Substitutions in a minibinder against an HxlR-type helix-turn-helix protein

The surface covered by the binder spanned helices, adjoining strands and connecting loops of an HTH hxlR-type domain-containing protein from Streptosporangiaceae. It was rich in arginine, with hydrophobic and small polar side chains in between. All structures and effects on binding described here were computed by a predictive model, and none was measured at the bench.

Target sequence: MGRQESSAEFSDPTPVFQPLQLPPPASNAFDVLTRRWVPQVLYLLCQRQARFSELARALPTMSRRVLMQRLRQLEDEQLIQRIVTPGPPTRITYEITDLGAGLGATLRHAEMWGERYLKARPLP

Starting binder, 87 residues: MKKKKLTEEEKAILKFLQLEFYTFADELIEMYRKGFISSEEVKAMIEDMEEDILEFFKANGLKKLDKEFWKFYNKVEKKVDEEIKKN

Predicted complex (target, then binder):
């Protein structure tokens, strides 16, 4: 009684007007992936944990101020975590979380597309 | 008589890296004052960049510059300590 929807409907699948939609899961993912430098930082941290200077060196066109802001944002959103190792000297490294690592496959597929795109372009 | 050839090139490299380090330290102090990072983060990132510079010296056969850079590092670290204590 509670289930009225069925996969079989009486009418043909006639084309009707279907407004374009960007559903919340896709919108949320794109909000993360379109922040400048965020996909790159996450991609790097999927490889291993890293110090601030290692990330800055890997992304030399990004200012250190922007990198700091991105790391803070990603930490606040629990996509990465900051690890403090005591000692002389105190070490701070950043590590991707399980939630952030969930984007790993997506970022690798973006890289695979990038490789195919470069190969498909005609050389001058 | 001093040979400027080798000293002059090494001076230029050292001066460039000292300026980069000083500028980075100033940026960290500003971010600390705005509440974006903690004093612990300032200190860790200062040490992190120092290590990066020393690795650059090592990789380029410039380990002779380590001692002069350490003198500069100590001056910058002292400045940083004073600035984060004003809070």
């Amino acid at each position: 009684m509670g289930r009225q929807e069925s996969s079989a409907e009486f009418s043909d699948p006639t084309p009707v007007f279907q407004p374009l939609q960007l559903p919340p899961p896709a919108s949320n993912a794109f909000d993360v992936l379109t922040r400048r430098w965020v996909p790159q930082v996450l991609y790097l941290l999927c490889q291993r944990q890293a110090r601030f200077s290692e990330l800055a060196r890997a992304l030399p066109t990004m200012s250190r101020r922007v990198l700091m802001q991105r790391l803070r944002q990603l930490e606040d959103e629990q996509l990465i975590q900051r690890i403090v190792t005591p000692g002389p000297p105190t070490r701070i490294t950043y590590e991707i979380t399980d939630l952030g690592a969930g984007l790993g496959a997506t970022l690798r597929h973006a890289e695979m597309w990038g490789e195919r795109y470069l190969k498909a372009r005609p050389l001058p | 008589m001093k040979k400027k050839k080798l000293t002059e090139e090494e001076k230029a490299i050292l001066k460039f890296l000292q300026l980069e380090f000083y500028t980075f330290a100033d940026e960290l102090i500003e971010m600390y004052r705005k509440g974006f990072i903690s004093s612990e983060e300032v200190k860790a990132m200062i040490e992190d960049m120092e290590e990066d510079i020393l690795e650059f010296f090592k990789a380029n056969g410039l380990k002779k510059l380590d001692k002069e850079f350490w003198k500069f590092y100590n001056k910058v670290e002292k400045k940083v300590d004073e600035e984060i204590k004003k809070n």

Every substitution was in the binder. Each candidate was built from, and compared with, the best design at that point, called the baseline. The starting binder could not be placed reliably on the target, so its residues had no assignable contacts.

The first candidate, F24E/K34R/I37N/D48E, altered the first helix, the following loop and the second helix. It ranked worse and also lacked a dependable placement, leaving no contacts to explain the result.

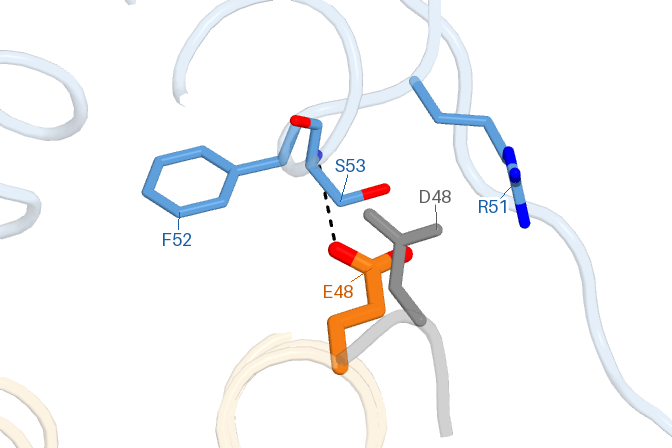
Binder substitution D48E with target R51, F52 and S53; in close-ups the old side chain is gray, the new one orange and target residues blue. The close-ups each come from a single predicted structure, whose polar contacts are dashed; a bond that most other predictions lack is treated as absent in the text.

F36Y/E41R/E47L added a hydroxyl in the loop and removed two acids from the second helix. The modelled interaction got weaker, and the binding mode stayed uncertain. A more positive binder may have been a poor match for so many arginines.

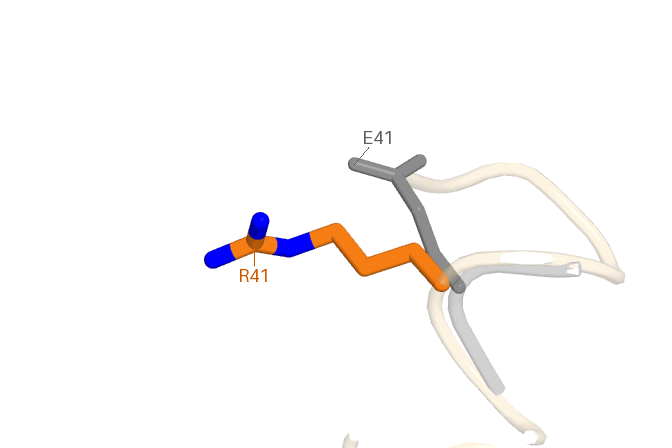
E41R, with the old binder laid onto the new pose and no target residue close enough to be drawn.

In L28F/E41Q/M45D/E51Y, a leucine in the first helix became aromatic, while the second helix traded two glutamates for neutral residues and a methionine for an acid. This candidate was predicted to bind worse. With neither design securely placed, the cause could not be traced.

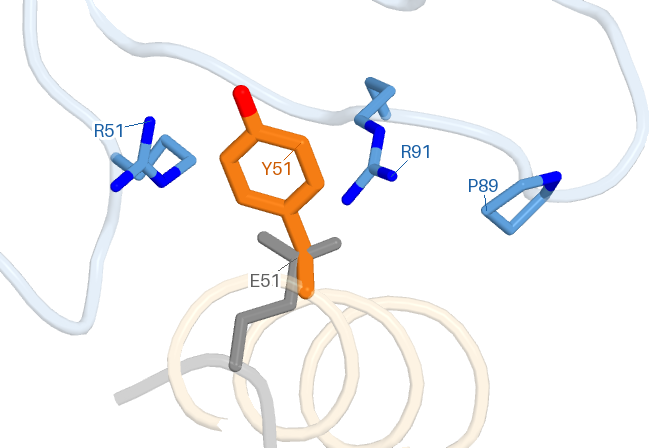
E51Y with target R51, P89 and R91.

E27F/E41A/A44Y/D48S removed three acids and introduced two aromatic rings across the two helices. It ranked worse, again without a settled position. The loss of negative charge was a possible but unproven cause.

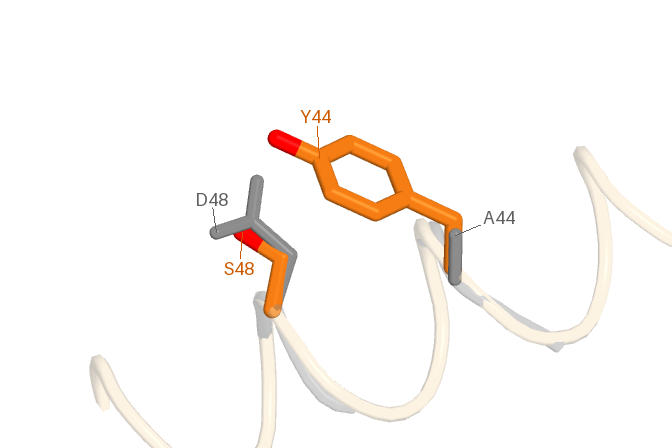
D48S and A44Y, with the old binder laid onto the new pose and no target residue close enough to be drawn.

I37L exchanged a loop isoleucine for its isomer. The candidate ranked better and became the baseline, with a placement from which contacts could now be read. L37 itself made no consistent contact with the target, so the benefit was presumably indirect, perhaps because a side chain without beta-branching let the loop settle differently.

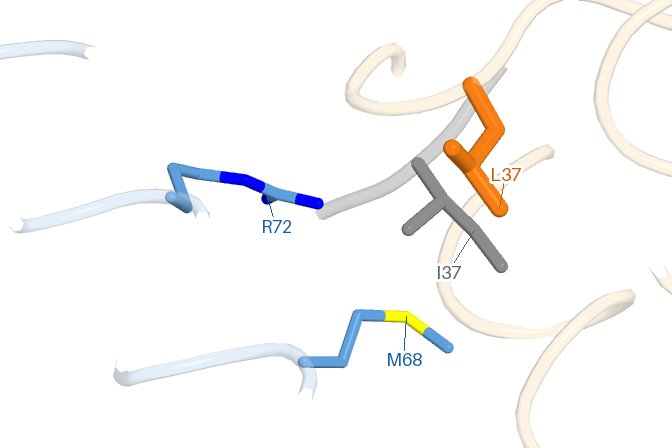
I37L with target M68 and R72.

F36K/M49Q/E55Y replaced loop residue F36, which lay against target R72, and two residues of the second helix: M49, which rested on target R64, and E55, which grazed target R57. The modelled interaction got weaker and the placement became uncertain. Hydrophobic contact with the arginine stems may have been lost, but no single substitution could be blamed.

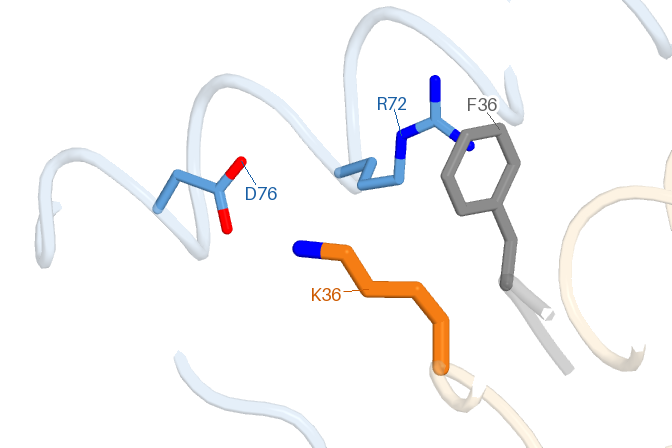
F36K with target R72 and D76.

E20K/E27N/L37S changed the loop leucine and two acids of the first helix, E20 at the edge of target R64 and E27 against target R65. Predicted binding was far worse, with no reliable placement. Removing acids beside arginines and giving up the helpful leucine could both have contributed.

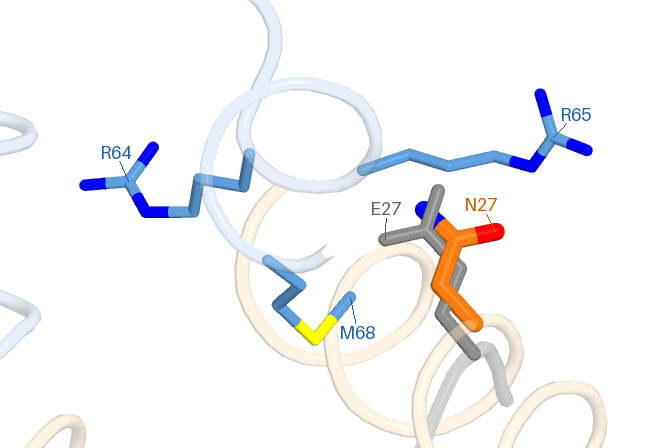
E27N with target R64, R65 and M68.

L17E/F24L/M49F/A59E involved both helices. Neither L17 nor A59 had a consistent target partner, whereas F24 sat against target F52, R64 and M68, and M49 against target R64. The candidate ranked far better, and all four substitutions entered the baseline. E17 formed salt bridges with target R57 and R64, L24 and F49 kept their predecessors' partners, and E59 stayed unengaged. Binder E20 gained contact with target S63 and a hydrogen bond to the backbone of target R64, while binder E27 reached target M68. Added charge pairing and a closer fit probably helped, although their shares could not be separated.

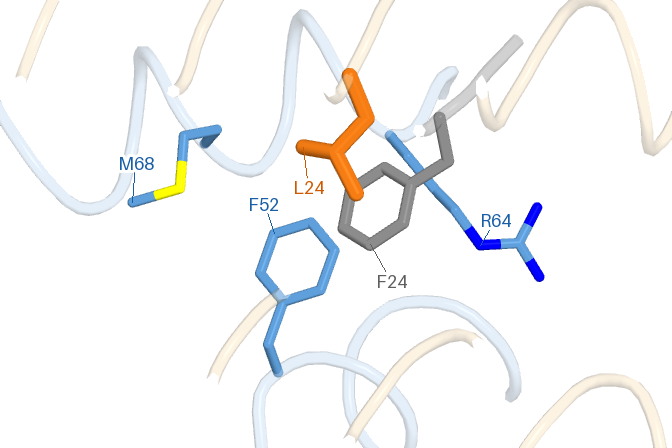
F24L with target F52, R64 and M68.

E17D/L24V/D48M shortened E17, the partner of target R57 and R64, and L24, which lay among target F52, R64 and M68. It also replaced D48, which formed a salt bridge with target R51 and hydrogen bonds with target S53. The modelled interaction became much weaker, and the binder lost its defined position. The shorter side chains may have fallen short of their partners, and methionine could not reproduce the polar bonds of an acid.

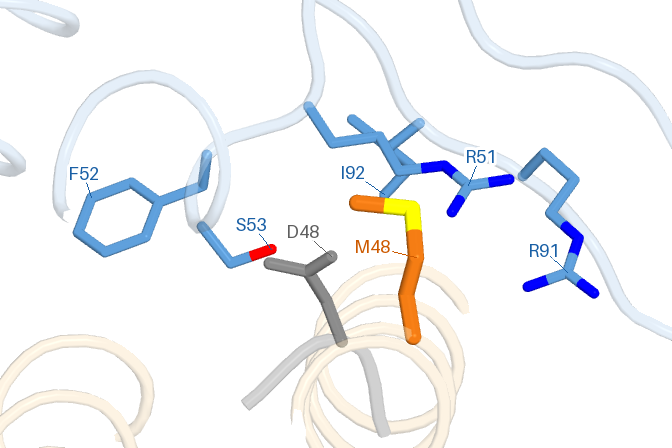
D48M with target R51, F52, S53, R91 and I92.

L37N/A44I/M45A/E47D altered L37 and E47, which only brushed target R82 and P89, respectively. It also changed A44, set against target T90 and I92, and M45, against target F52 and I92. It ranked far worse and could not be placed with confidence. Isoleucine may have crowded the target strand, while alanine may have left a gap beside it.

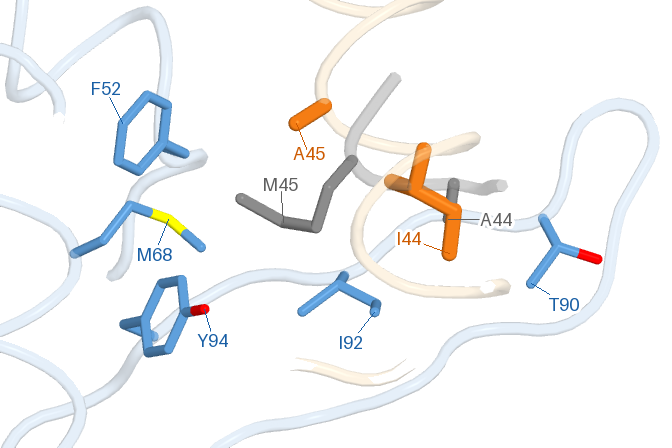
A44I and M45A with target F52, M68, T90, I92 and Y94.

E20K/L37W/E47Q revisited the peripheral L37 and E47 and reversed the charge of E20, which touched target S63 and held target R64 by a salt bridge and a hydrogen bond to its backbone. The candidate was predicted to bind worse. K20 bonded to target R64 through its own backbone but brought positive charge near target R57. W37 reached target M68, Q47 rested on target P89, and binder T23 and E27 engaged target R64. However, binder E17 lost its salt bridge to that arginine, and L24 left target F52 and M68. Repulsion or the bulky tryptophan may have shifted the first helix.

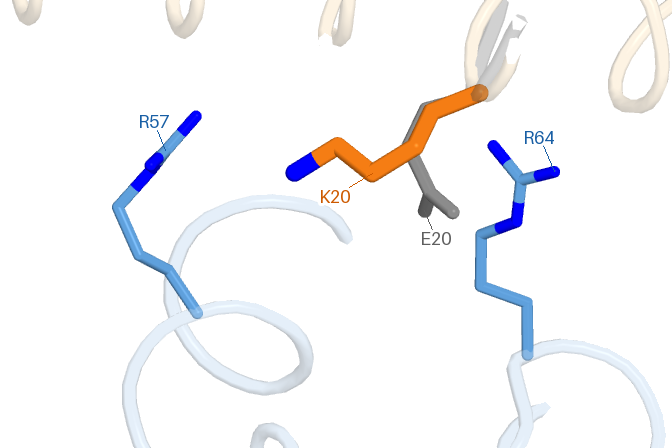
E20K with target R57 and R64, the old binder laid onto the new pose.

L28H/F36L/E41I/F56W changed four contacting residues. L28 touched target M68, and F56 target R57. F36 lay along target R72 and bonded through its backbone to target R82, while E41 paired with target R82 and covered target V84 and I92. Predicted binding fell sharply, and no dependable placement remained. Isoleucine could not supply the salt bridge of E41, one of several plausible causes.

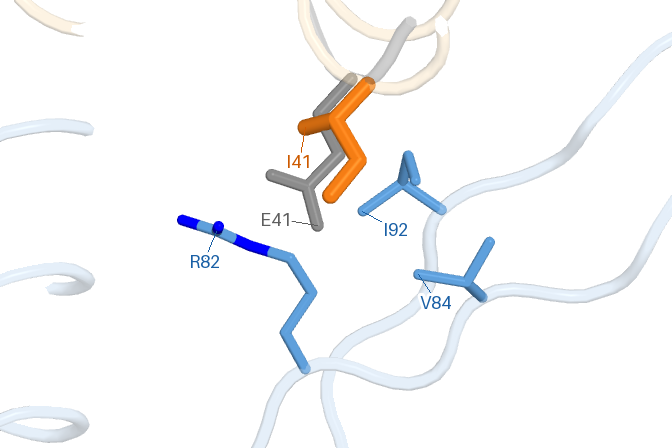
E41I with target R82, V84 and I92.

E20Q neutralized the glutamate beside target S63 and R64 while preserving its size. The ranking was essentially unchanged, and the baseline was kept. Q20 retained the contact with target S63 and the hydrogen bond to the backbone of target R64, and binder T23 leaned onto target R65. The salt bridge disappeared, which suggested that shape and hydrogen bonding mattered more here than negative charge.

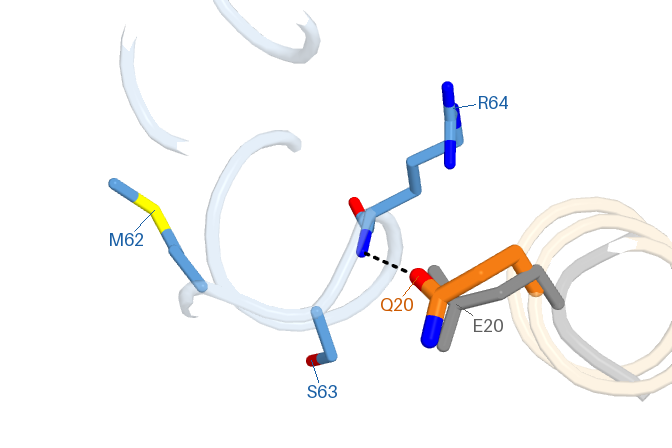
E20Q with target M62, S63 and R64.

L24F/E27F/E40M/F56W enlarged L24, among target F52, R64 and M68, and F56, beside target R57. It also removed E27, which lay across target R65, M68 and Q69 and hydrogen-bonded to the last, and E40, which hydrogen-bonded to target T90. The candidate ranked far worse. F27 and M40 lacked those hydrogen bonds, with M40 only skimming target V84 and T90, while W56 stayed on target R57. Binder F24, L28 and M31 all missed target M68, and E17 lost its salt bridge to target R64. The new rings may have propped the first helix away from the surface.

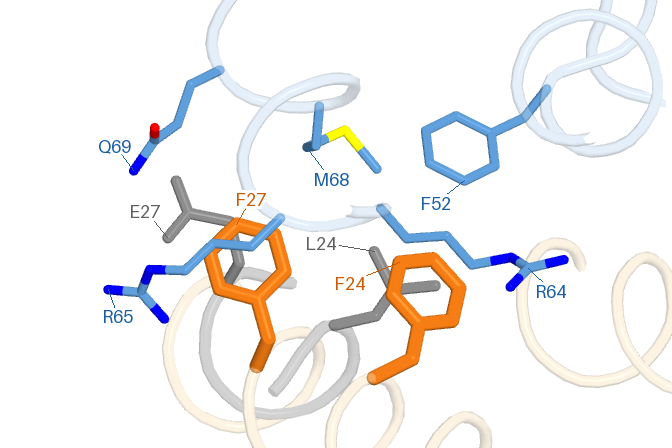
E27F and L24F with target F52, R64, R65, M68 and Q69.

F16E/F36Y/E41M/A44I replaced F16, in slight contact with target R64, and F36, beside target R72 and R82. It also changed E41 and A44, which together faced target R82, V84, T90 and I92. The modelled interaction got much weaker, with no trustworthy placement. As in earlier candidates, losing the acid at 41 and enlarging residue 44 accompanied a decline, though neither was tested alone.

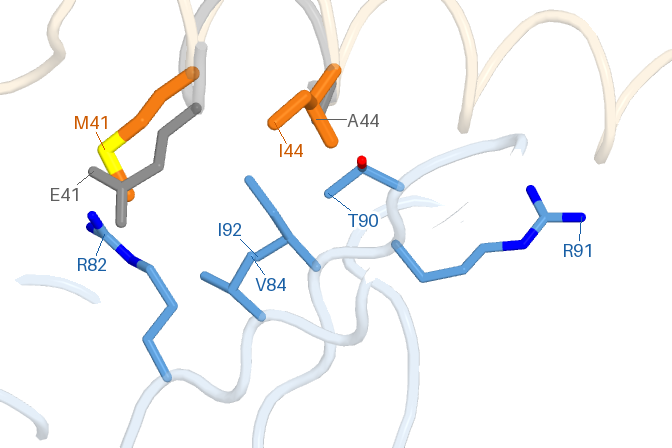
E41M and A44I with target R82, V84, T90, R91 and I92.

E20Y/D48F/E51L put bulky, uncharged side chains in place of three acids. E20 had engaged target S63 and R64, D48 target R51 and S53, and binder E51 had formed salt bridges with target R51 and R91. This candidate was predicted to bind far worse, and its position was unresolved. Since neutralizing E20 had been tolerated, added bulk or the loss of both acids around target R51 seemed the likelier cause.

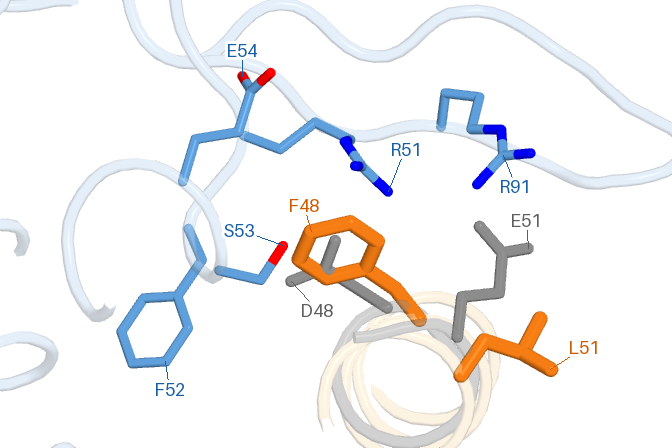
D48F and E51L with target R51, F52, S53, E54 and R91, the variant laid onto the earlier design's pose.

T23G/M31Q/D48E changed T23, on the fringe of target R65, M31, against target M68 and R72, and D48, bonded to target R51 and S53. It ranked better and became the baseline. G23 remained marginal, while Q31 kept the methionine's partners and added a hydrogen bond to the backbone of target M68. E48 preserved the aspartate's bonds, lay against target R51 and reached the backbone of target F52. The new hydrogen bonds may have outweighed the loss of contacts from binder E17 and D52 to target R57. D48E had also appeared in the weaker first candidate, so any benefit probably depended on its context.

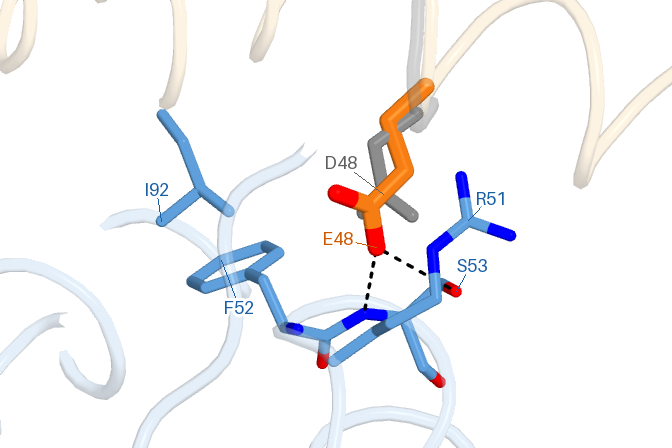
D48E with target R51, F52, S53 and I92.

M45L placed a branched side chain where methionine met target F52 and I92. Predicted binding hardly changed, and the substitution was not adopted. L45 kept both partners and added target M68, while binder A44 lost contact with target I92. Either medium-sized hydrophobic residue apparently filled this space adequately.

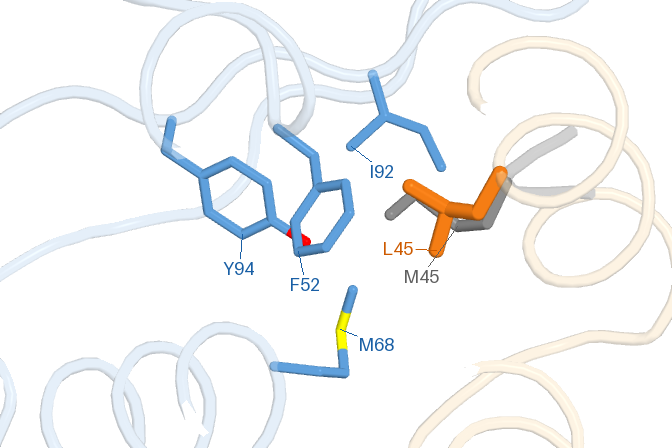
M45L with target F52, M68, I92 and Y94.

Y22T/F36K/M45L combined that exchange at target F52 and I92 with changes to Y22, which had no regular target contact, and F36, beside target R72 and R82. It ranked about level with the baseline, which was retained. T22 remained unengaged, and L45 touched target M68 and I92 but not F52. K36 kept the phenylalanine's contacts, added a backbone hydrogen bond to target R72 and formed a salt bridge with target D76. Lysine thus seemed acceptable in this setting, although it had been part of a weaker candidate earlier.

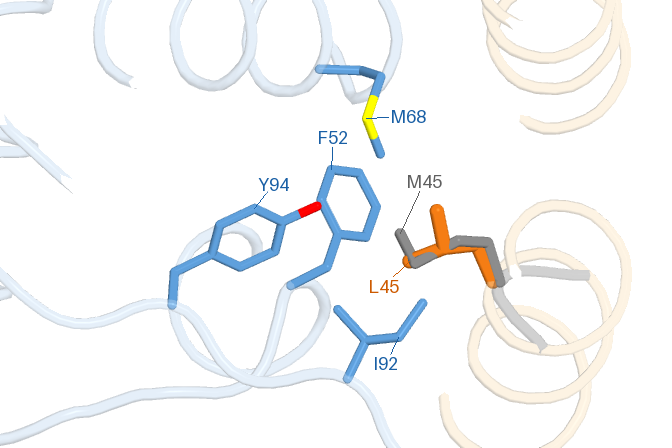
M45L, in the Y22T/F36K/M45L candidate, with target F52, M68, I92 and Y94.

The best design overall carried L17E/T23G/F24L/M31Q/I37L/D48E/M49F/A59E. It ranked far better than the starting binder and had a confidently modelled interface.

Final binder sequence: MKKKKLTEEEKAILKFEQLEFYGLADELIEQYRKGFLSSEEVKAMIEEFEEDILEFFKENGLKKLDKEFWKFYNKVEKKVDEEIKKN

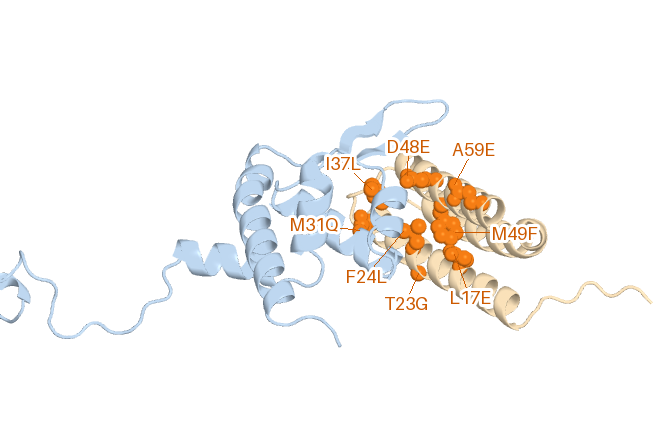
The whole final complex, with the target pale blue, the binder pale orange and side chains that differ from the start as orange spheres.

Taken together, the predictions favored acids facing the target's arginines: binder E17 at target R64, D26 and E27 at R65, E41 at R82, E48 at R51, E51 at R51 and R91, and D52 at R57 and R64. Hydrogen bonds completed this network, from glutamate or glutamine at binder position 20 to the backbone of target R64, from Q31 to that of target M68, from E40 to target T90 and from E48 to target F52 and S53.

For the hydrophobic patch of target F52, M68 and I92, the predictions favored moderate size in the binder: leucine at 24 and 28, alanine at 44, and methionine or leucine at 45. Binder F49 and F56 covered target R64 and R57. In the binder loop, leucine was preferred at 37, and position 36 accepted phenylalanine or, near target D76, lysine. The changes to avoid, inferred mostly from combined substitutions, were removing the acids at 27, 41, 48 or 51, placing positive charge at 20, enlarging 44, and making 24 or 45 too small or 24 too bulky for the patch.